A nanobody against an XRE family transcriptional regulator

A tryptophan near the end of an acidic C-terminal tail was the most distinctive residue of this binding site. It belonged to a bacterial XRE family transcriptional regulator, the target of a designed nanobody (VHH). All structures and binding effects described here were predicted by computation, not measured.

Target sequence: MNILEVFWTNVHYQAEEKGVTFTALMGGNTTGAKNKTANITLKKVQEIAEILGIDDYASLFEQVEEETWMN

Starting nanobody: EVQLVESGGGLVQPGGSLRLSCAASGFTFSFYNTAWYRQAPGKGRELVAGIRYNGKADYADSVKGRFTISRDNAKNTLYLQMNSLRPEDTAVYYCAARLARPRSSPPPKVYWGQGTLVTVSS

Residues were numbered sequentially along each chain, without an antibody numbering scheme. The target's tryptophan, Trp69, lay among the nanobody's Asn33, Ala35, Tyr37, Leu47, Ala96 and Arg98. CDR3 ran along the target's tail from Glu62 to Glu67 and covered its helical Tyr13. In CDR1, Phe31 rested on a largely helical patch formed by target Trp8, Thr9, His12, Phe22, Lys34 and Lys36, while CDR2 reached the target's N terminus and Glu66. Each mutant was made from the best design so far, called the current lead, and compared with it.

The CDR3 substitution S105A ranked better than the starting design and became the current lead. Alanine lay against target Tyr13 just as serine had, and elsewhere the nanobody's Tyr53 lost contact with target Met1. The serine hydroxyl had made no hydrogen bond to the target, so a plain methyl group may have been the more suitable neighbour for the aromatic ring.

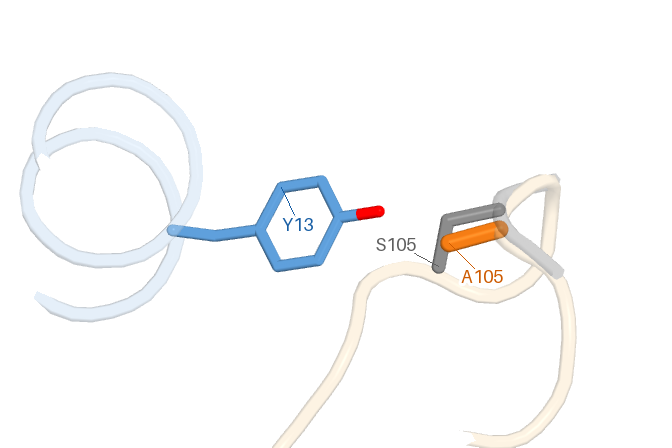
S105A beside target Tyr13, with the old side chain in gray, the new one in orange and the target's residues in blue. Dashes in these pictures mark polar contacts in a single prediction; a bond that most other predictions lack is treated as absent in the text.

A mutant combining R52K in CDR2 with R103N in CDR3 scored below the current lead. Arg52 had formed a salt bridge with target Glu66, while Arg103 had made backbone hydrogen bonds to target Glu62 and Gln63 and lain along Gln63 and Glu65. The mutant could not be placed reliably on the target, leaving the effect of each substitution unknown.

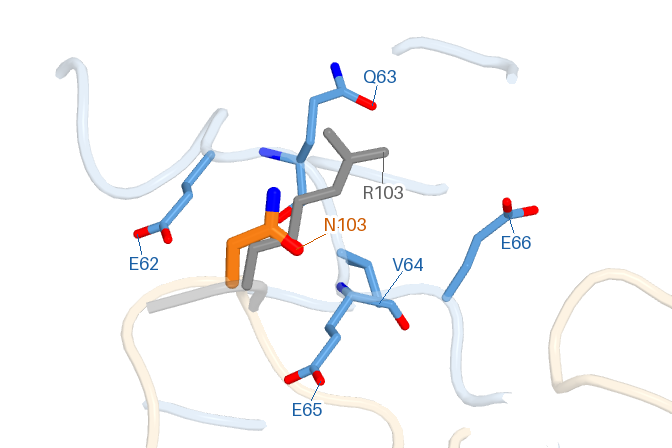
R103N with the target's tail from Glu62 to Glu66.

F31M, in CDR1, was predicted to impair binding. Methionine still reached target Thr9, His12 and Lys36 but gave up Trp8, Phe22 and Lys34, and the nanobody's neighbouring Thr28 and Ser30 also lost contacts. A hydrogen bond gained between nanobody Tyr32 and target Glu16 did not make up the difference. The flexible thioether apparently covered this patch less well than a broad ring.

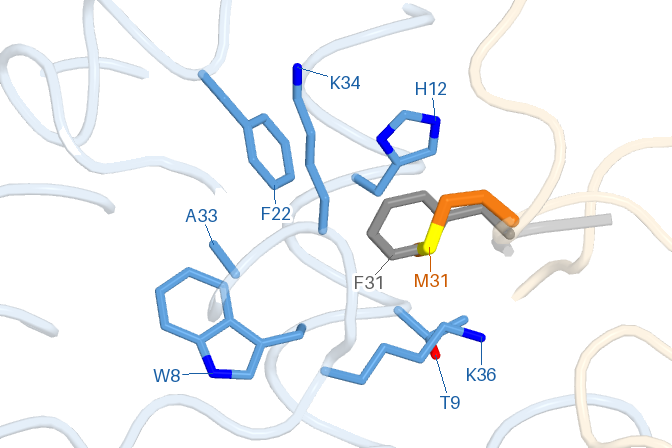
F31M among target Trp8, Thr9, His12, Phe22, Lys34 and Lys36.

Together, N33F in CDR1 and P102R in CDR3 ranked far worse. Asn33 had bordered target Trp69, and Pro102 had rested against target Tyr13 and Glu62. No dependable model of the complex emerged. Crowding of the tryptophan and loss of the proline's hold on the loop's shape were both possible causes.

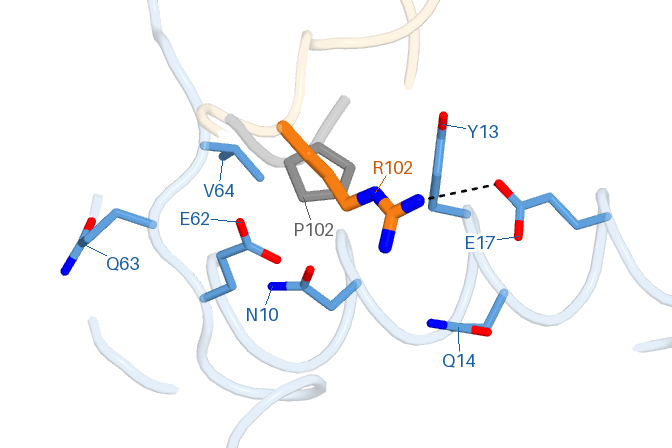
P102R near target Asn10, Tyr13, Glu17 and Glu62.

The pairing of F31H with P102F scored far below the current lead. It put a smaller, more polar ring where Phe31 had covered the target's helical patch, and a bulky one where Pro102 had met target Tyr13 and Glu62. The mutant's position on the target was too uncertain for new contacts to be assigned.

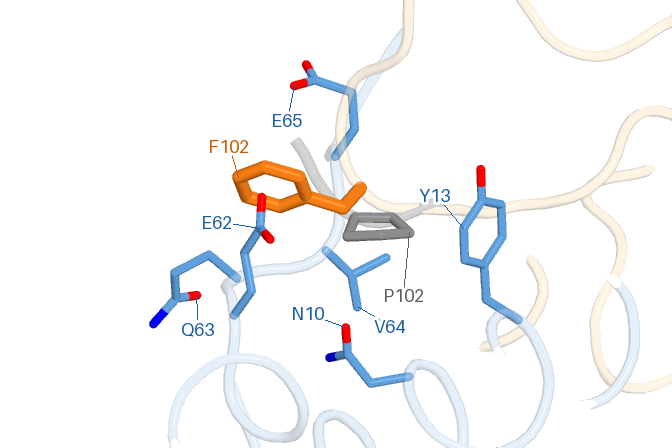
P102F laid onto the earlier design's pose, beside target Asn10, Tyr13 and Glu62 to Glu65.

With T28N in CDR1, predicted binding was essentially unchanged, and the substitution was not kept. Threonine had leaned on target Lys34, whereas asparagine only grazed it. That contact alone therefore seemed to contribute little.

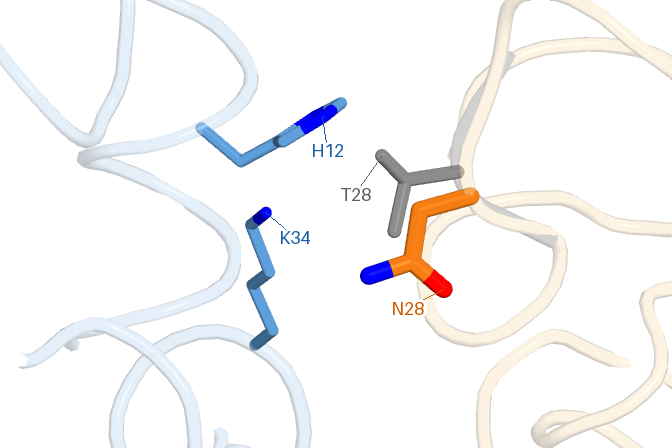
T28N next to target His12 and Lys34.

S104P, in CDR3, was predicted to diminish binding greatly. Ser104 had hydrogen-bonded to target Glu62 through both backbone and side chain. Proline has neither an amide hydrogen nor a hydroxyl to offer a carboxylate, and it restricts the backbone. This was a likely explanation, although the mutant gave no trustworthy structure to confirm it.

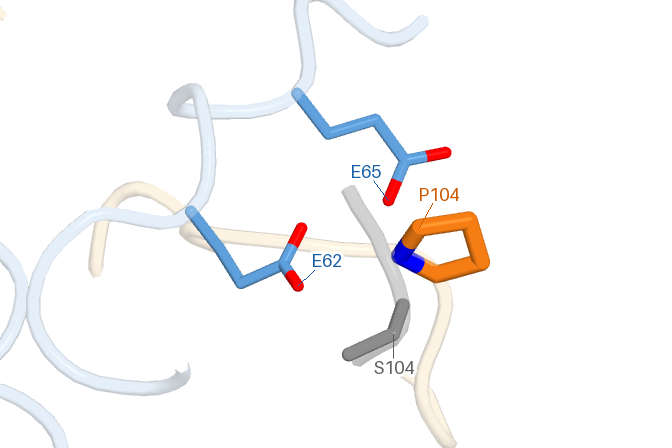
S104P beside target Glu62 and Glu65.

The CDR1 double mutant F31Q and N33Y ranked worse. Gln31 touched target His12 and hydrogen-bonded to the backbone of Lys34, but most of the phenylalanine's packing disappeared, along with the hydrogen bonds of nanobody Ser30. Tyr33 stayed against target Trp69, as asparagine had. The lost contacts pointed toward position 31, though the substitutions were not tested separately.

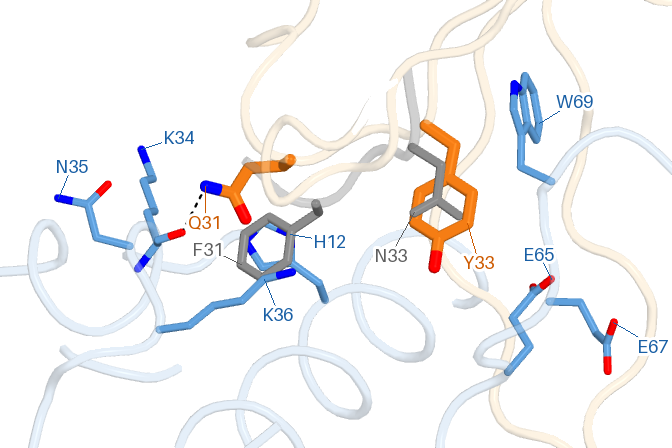
F31Q and N33Y with target His12, Lys34, Lys36 and Trp69.

On its own, F31H scored below the current lead. Histidine hydrogen-bonded to target His12 and stayed against His12 and Phe22, but no longer reached Trp8, Thr9, Lys34 or Lys36. A polar bond seemed a poor exchange for broad nonpolar contact. The drop was smaller than when P102F had accompanied it, suggesting that replacing the proline had carried its own cost.

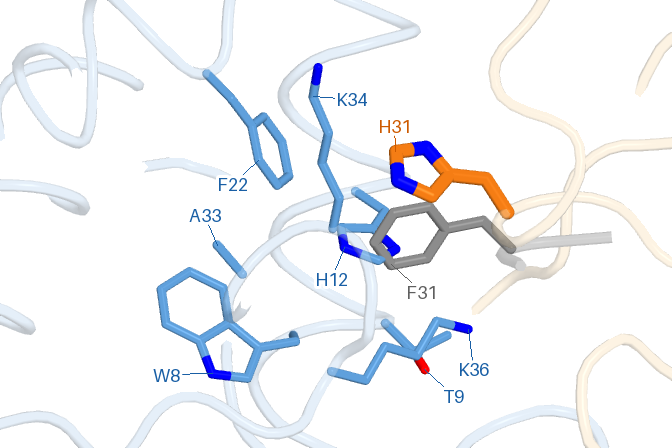
F31H facing target Trp8, Thr9, His12, Phe22 and Lys34.

G50Y in CDR2 and P102W in CDR3 were together predicted to impair binding severely. Gly50 had lain at the very edge of target Trp69, and Pro102 against target Tyr13 and Glu62. Either large ring may have lacked room, but the complex could not be modelled with confidence. As with the earlier replacements of Pro102, a second substitution clouded the cause.

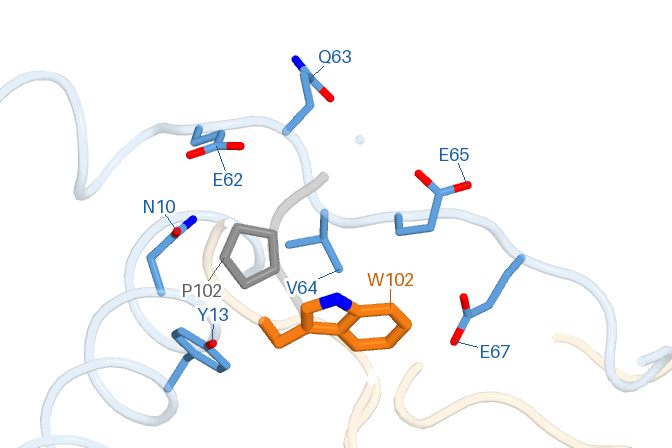
P102W laid onto the earlier design's pose, near target Asn10, Tyr13, Glu62 and Val64.

The CDR2 mutant R52H ranked about level with the current lead, which stayed in place. The salt bridge to target Glu66 gave way to a hydrogen bond with the backbone of target Glu67. Either the new bond compensated, or the charge pair had been worth little, as is common at solvent-exposed sites.

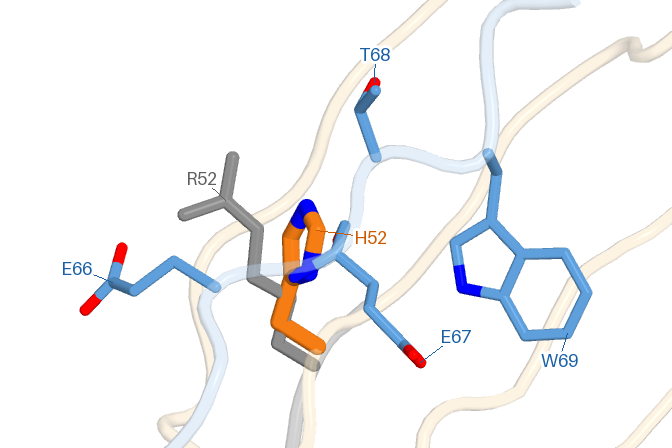
R52H along the target's tail from Glu66 to Trp69.

Y53R, also in CDR2, made no appreciable difference to predicted binding and was not carried forward. Tyrosine had lain against target Glu5 and Val64. Arginine formed salt bridges with target Glu5 and Glu66 and a hydrogen bond to Thr9, but also came close to the positive charge of target Lys36. Repulsion there, and the cost of stripping water from charged groups, may have cancelled the gains.

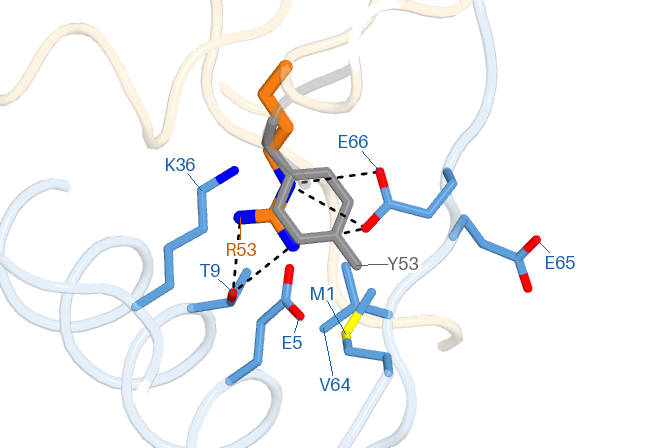
Y53R among target Glu5, Thr9, Lys36, Val64 and Glu66.

D58N, in CDR2, was predicted to improve binding and joined S105A in the current lead. Aspartate had made no lasting contact with the target, whereas asparagine hydrogen-bonded to the backbone of target Trp69. The backbone of nanobody Leu47 also gained a bond to target Asn71. The amide probably helped both by supplying a hydrogen-bond donor and by removing a negative charge near an acidic tail.

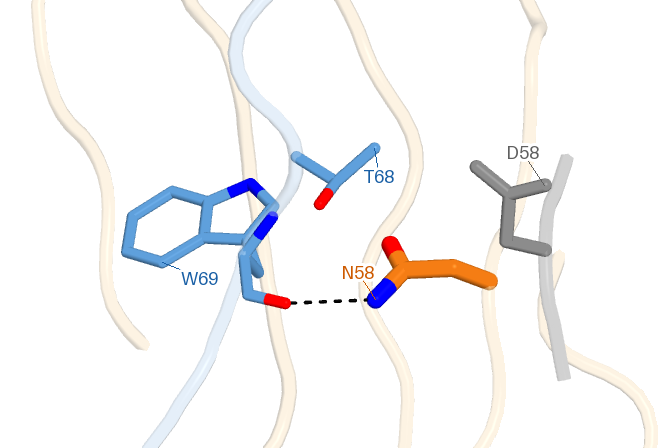
D58N beside target Thr68 and Trp69.

The adjacent CDR2 substitutions Y53F and N54I scored far above the current lead, and both were kept. Phe53 retained the tyrosine's contacts with target Lys36 and Val64, left Glu5, and picked up Met1 and Thr9. Ile54 settled against target Met1, whereas asparagine had only brushed Glu5. Nanobody Arg52 lost a hydrogen bond to the backbone of target Glu66. A hydrophobic cluster around the target's methionine plausibly explained the gain, though neither substitution could be credited alone.

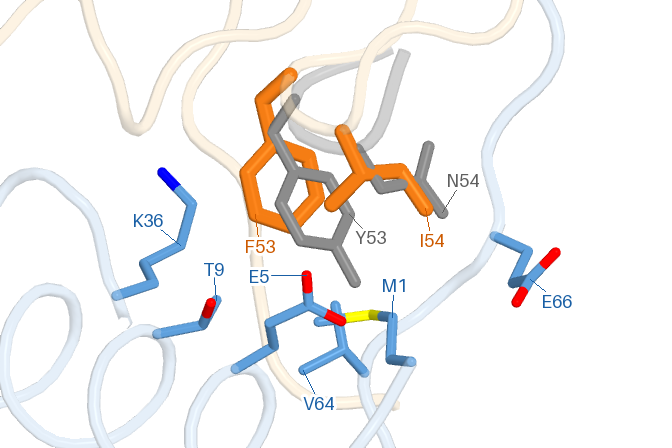
Y53F and N54I with target Met1, Glu5, Thr9, Lys36 and Val64.

T28S in CDR1, combined with L99F in CDR3, ranked far worse. Serine lost the threonine's contact with target Lys34. Phe99 kept the leucine's contact with target Tyr13 and added His12 and Glu16, while nanobody Arg98 lost its packing against target Glu67. These contacts did not readily explain so large a fall, especially as T28N had loosened the same lysine contact harmlessly.

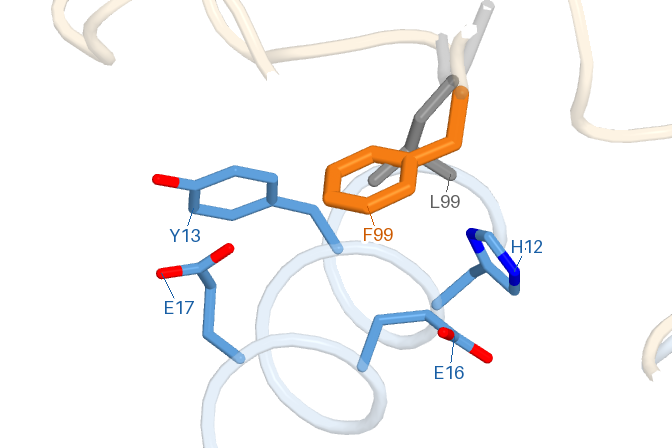
L99F against target His12, Tyr13, Glu16 and Glu17.

Restoring two starting residues, through N58D and A105S, was predicted to diminish binding. Asp58 lost the hydrogen bond to the backbone of target Trp69 and scarcely reached Thr68. Bonds from nanobody Tyr37 and Leu47 to target Met70 and Asn71 went too, while Ser105 remained against target Tyr13. The result agreed with the earlier single substitutions, and Asn58 and Ala105 stayed.

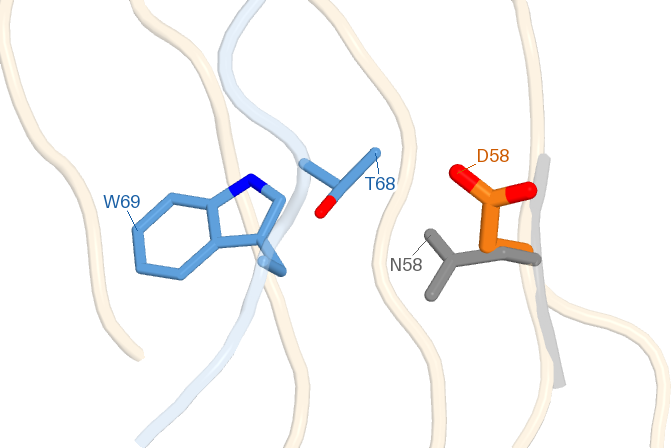
N58D next to target Thr68 and Trp69.

Made again in the updated lead, R52H scored about the same and was not adopted. This time histidine simply rested against target Glu66 in place of the salt bridge. Matching outcomes in two backgrounds suggested that this position did not need a positive charge.

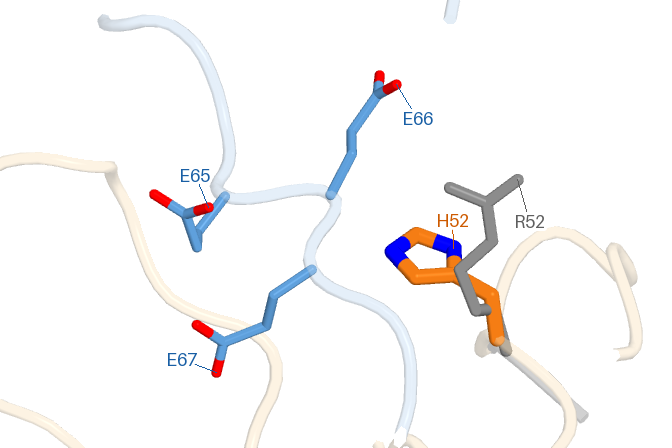
R52H near target Glu65, Glu66 and Glu67.

The CDR3 substitution A100W was predicted to impair binding greatly. Alanine had hardly touched target Thr9 and Tyr13, while tryptophan spread over Thr9, Asn10, Tyr13 and Val64 and hydrogen-bonded to the backbone of Glu65. However, nanobody Arg101 lost both its packing and its backbone pairing with target Glu65, and Arg98 its packing against target Glu67. The indole seemed to gain its contacts by disturbing the fit between CDR3 and the tail.

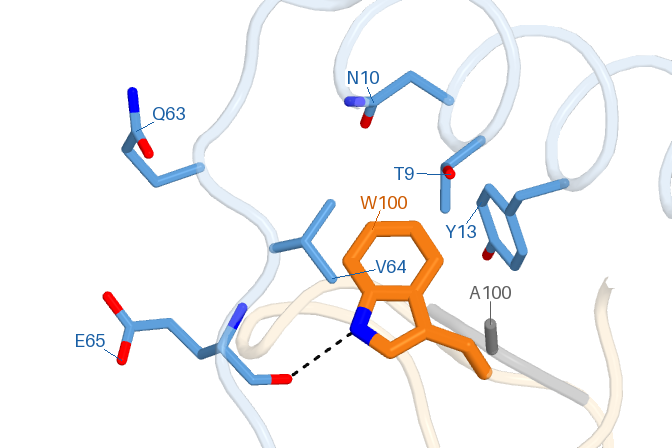
A100W among target Thr9, Asn10, Tyr13, Val64 and Glu65.

T28I in CDR1, combined with L99P in CDR3, was predicted to boost binding and became the current lead. Ile28 kept the contact with target Lys34 and extended to His12 and Phe22. Pro99 gave up target Tyr13 and only skimmed Glu16, while nanobody Tyr32 came to lie against target His12 and Glu16, hydrogen-bonding to the latter. Fuller coverage of the helical patch by CDR1 was a reasonable explanation, but each substitution's share was unresolved.

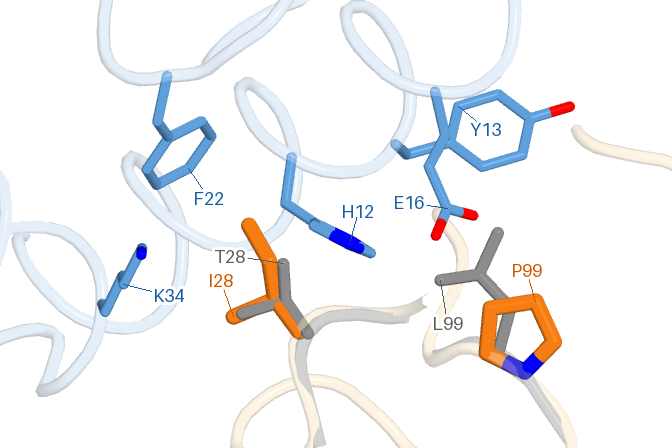
T28I and L99P with target His12, Tyr13, Glu16, Phe22 and Lys34.

That mutant was the best design overall. It carried T28I, Y53F, N54I, D58N, L99P and S105A, ranked far better than the starting nanobody, and had a confidently predicted interface.

Final nanobody: EVQLVESGGGLVQPGGSLRLSCAASGFIFSFYNTAWYRQAPGKGRELVAGIRFIGKANYADSVKGRFTISRDNAKNTLYLQMNSLRPEDTAVYYCAARPARPRSAPPPKVYWGQGTLVTVSS

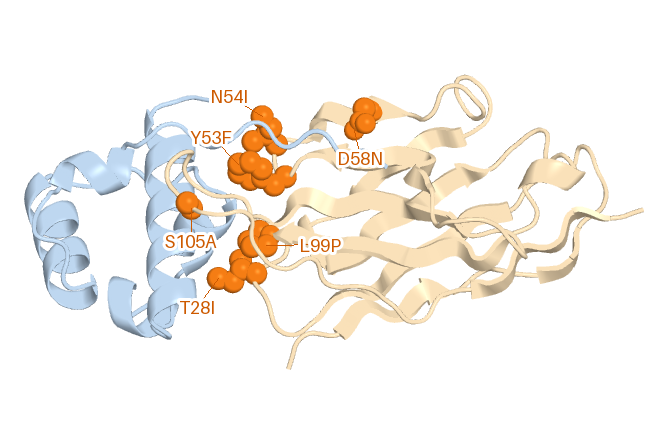
The whole final complex, with the target in pale blue, the nanobody in pale orange and the side chains that differ from the start as orange spheres.

On the target's helical patch and N terminus, the predictions favored nonpolar side chains. Phenylalanine at nanobody position 31 outranked every replacement tried, and isoleucine at 28, introduced alongside proline at 99, widened the coverage of target His12 and Phe22. Phenylalanine at 53 with isoleucine at 54, both against target Met1, gave the largest predicted gain.

Along the acidic tail, the predictions favored close fit and hydrogen bonds. The best design kept the original pocket around target Trp69 and added a neutral amide at nanobody position 58 to bond with the tryptophan's backbone. In CDR3, it retained the backbone pairing of Arg101 and Arg103 with the tail, the proline between them, and a hydrogen-bond donor at 104 for target Glu62, with a small nonpolar residue at 105 against target Tyr13. Salt bridges from positions 52 and 53 brought no clear advantage. The changes to avoid were a negative charge at 58, polar or flexible residues at 31, proline at 104 and tryptophan at 100. On the less certain evidence of double mutants, the predictions also disfavored an aromatic ring at 99 and bulky replacements for Pro102.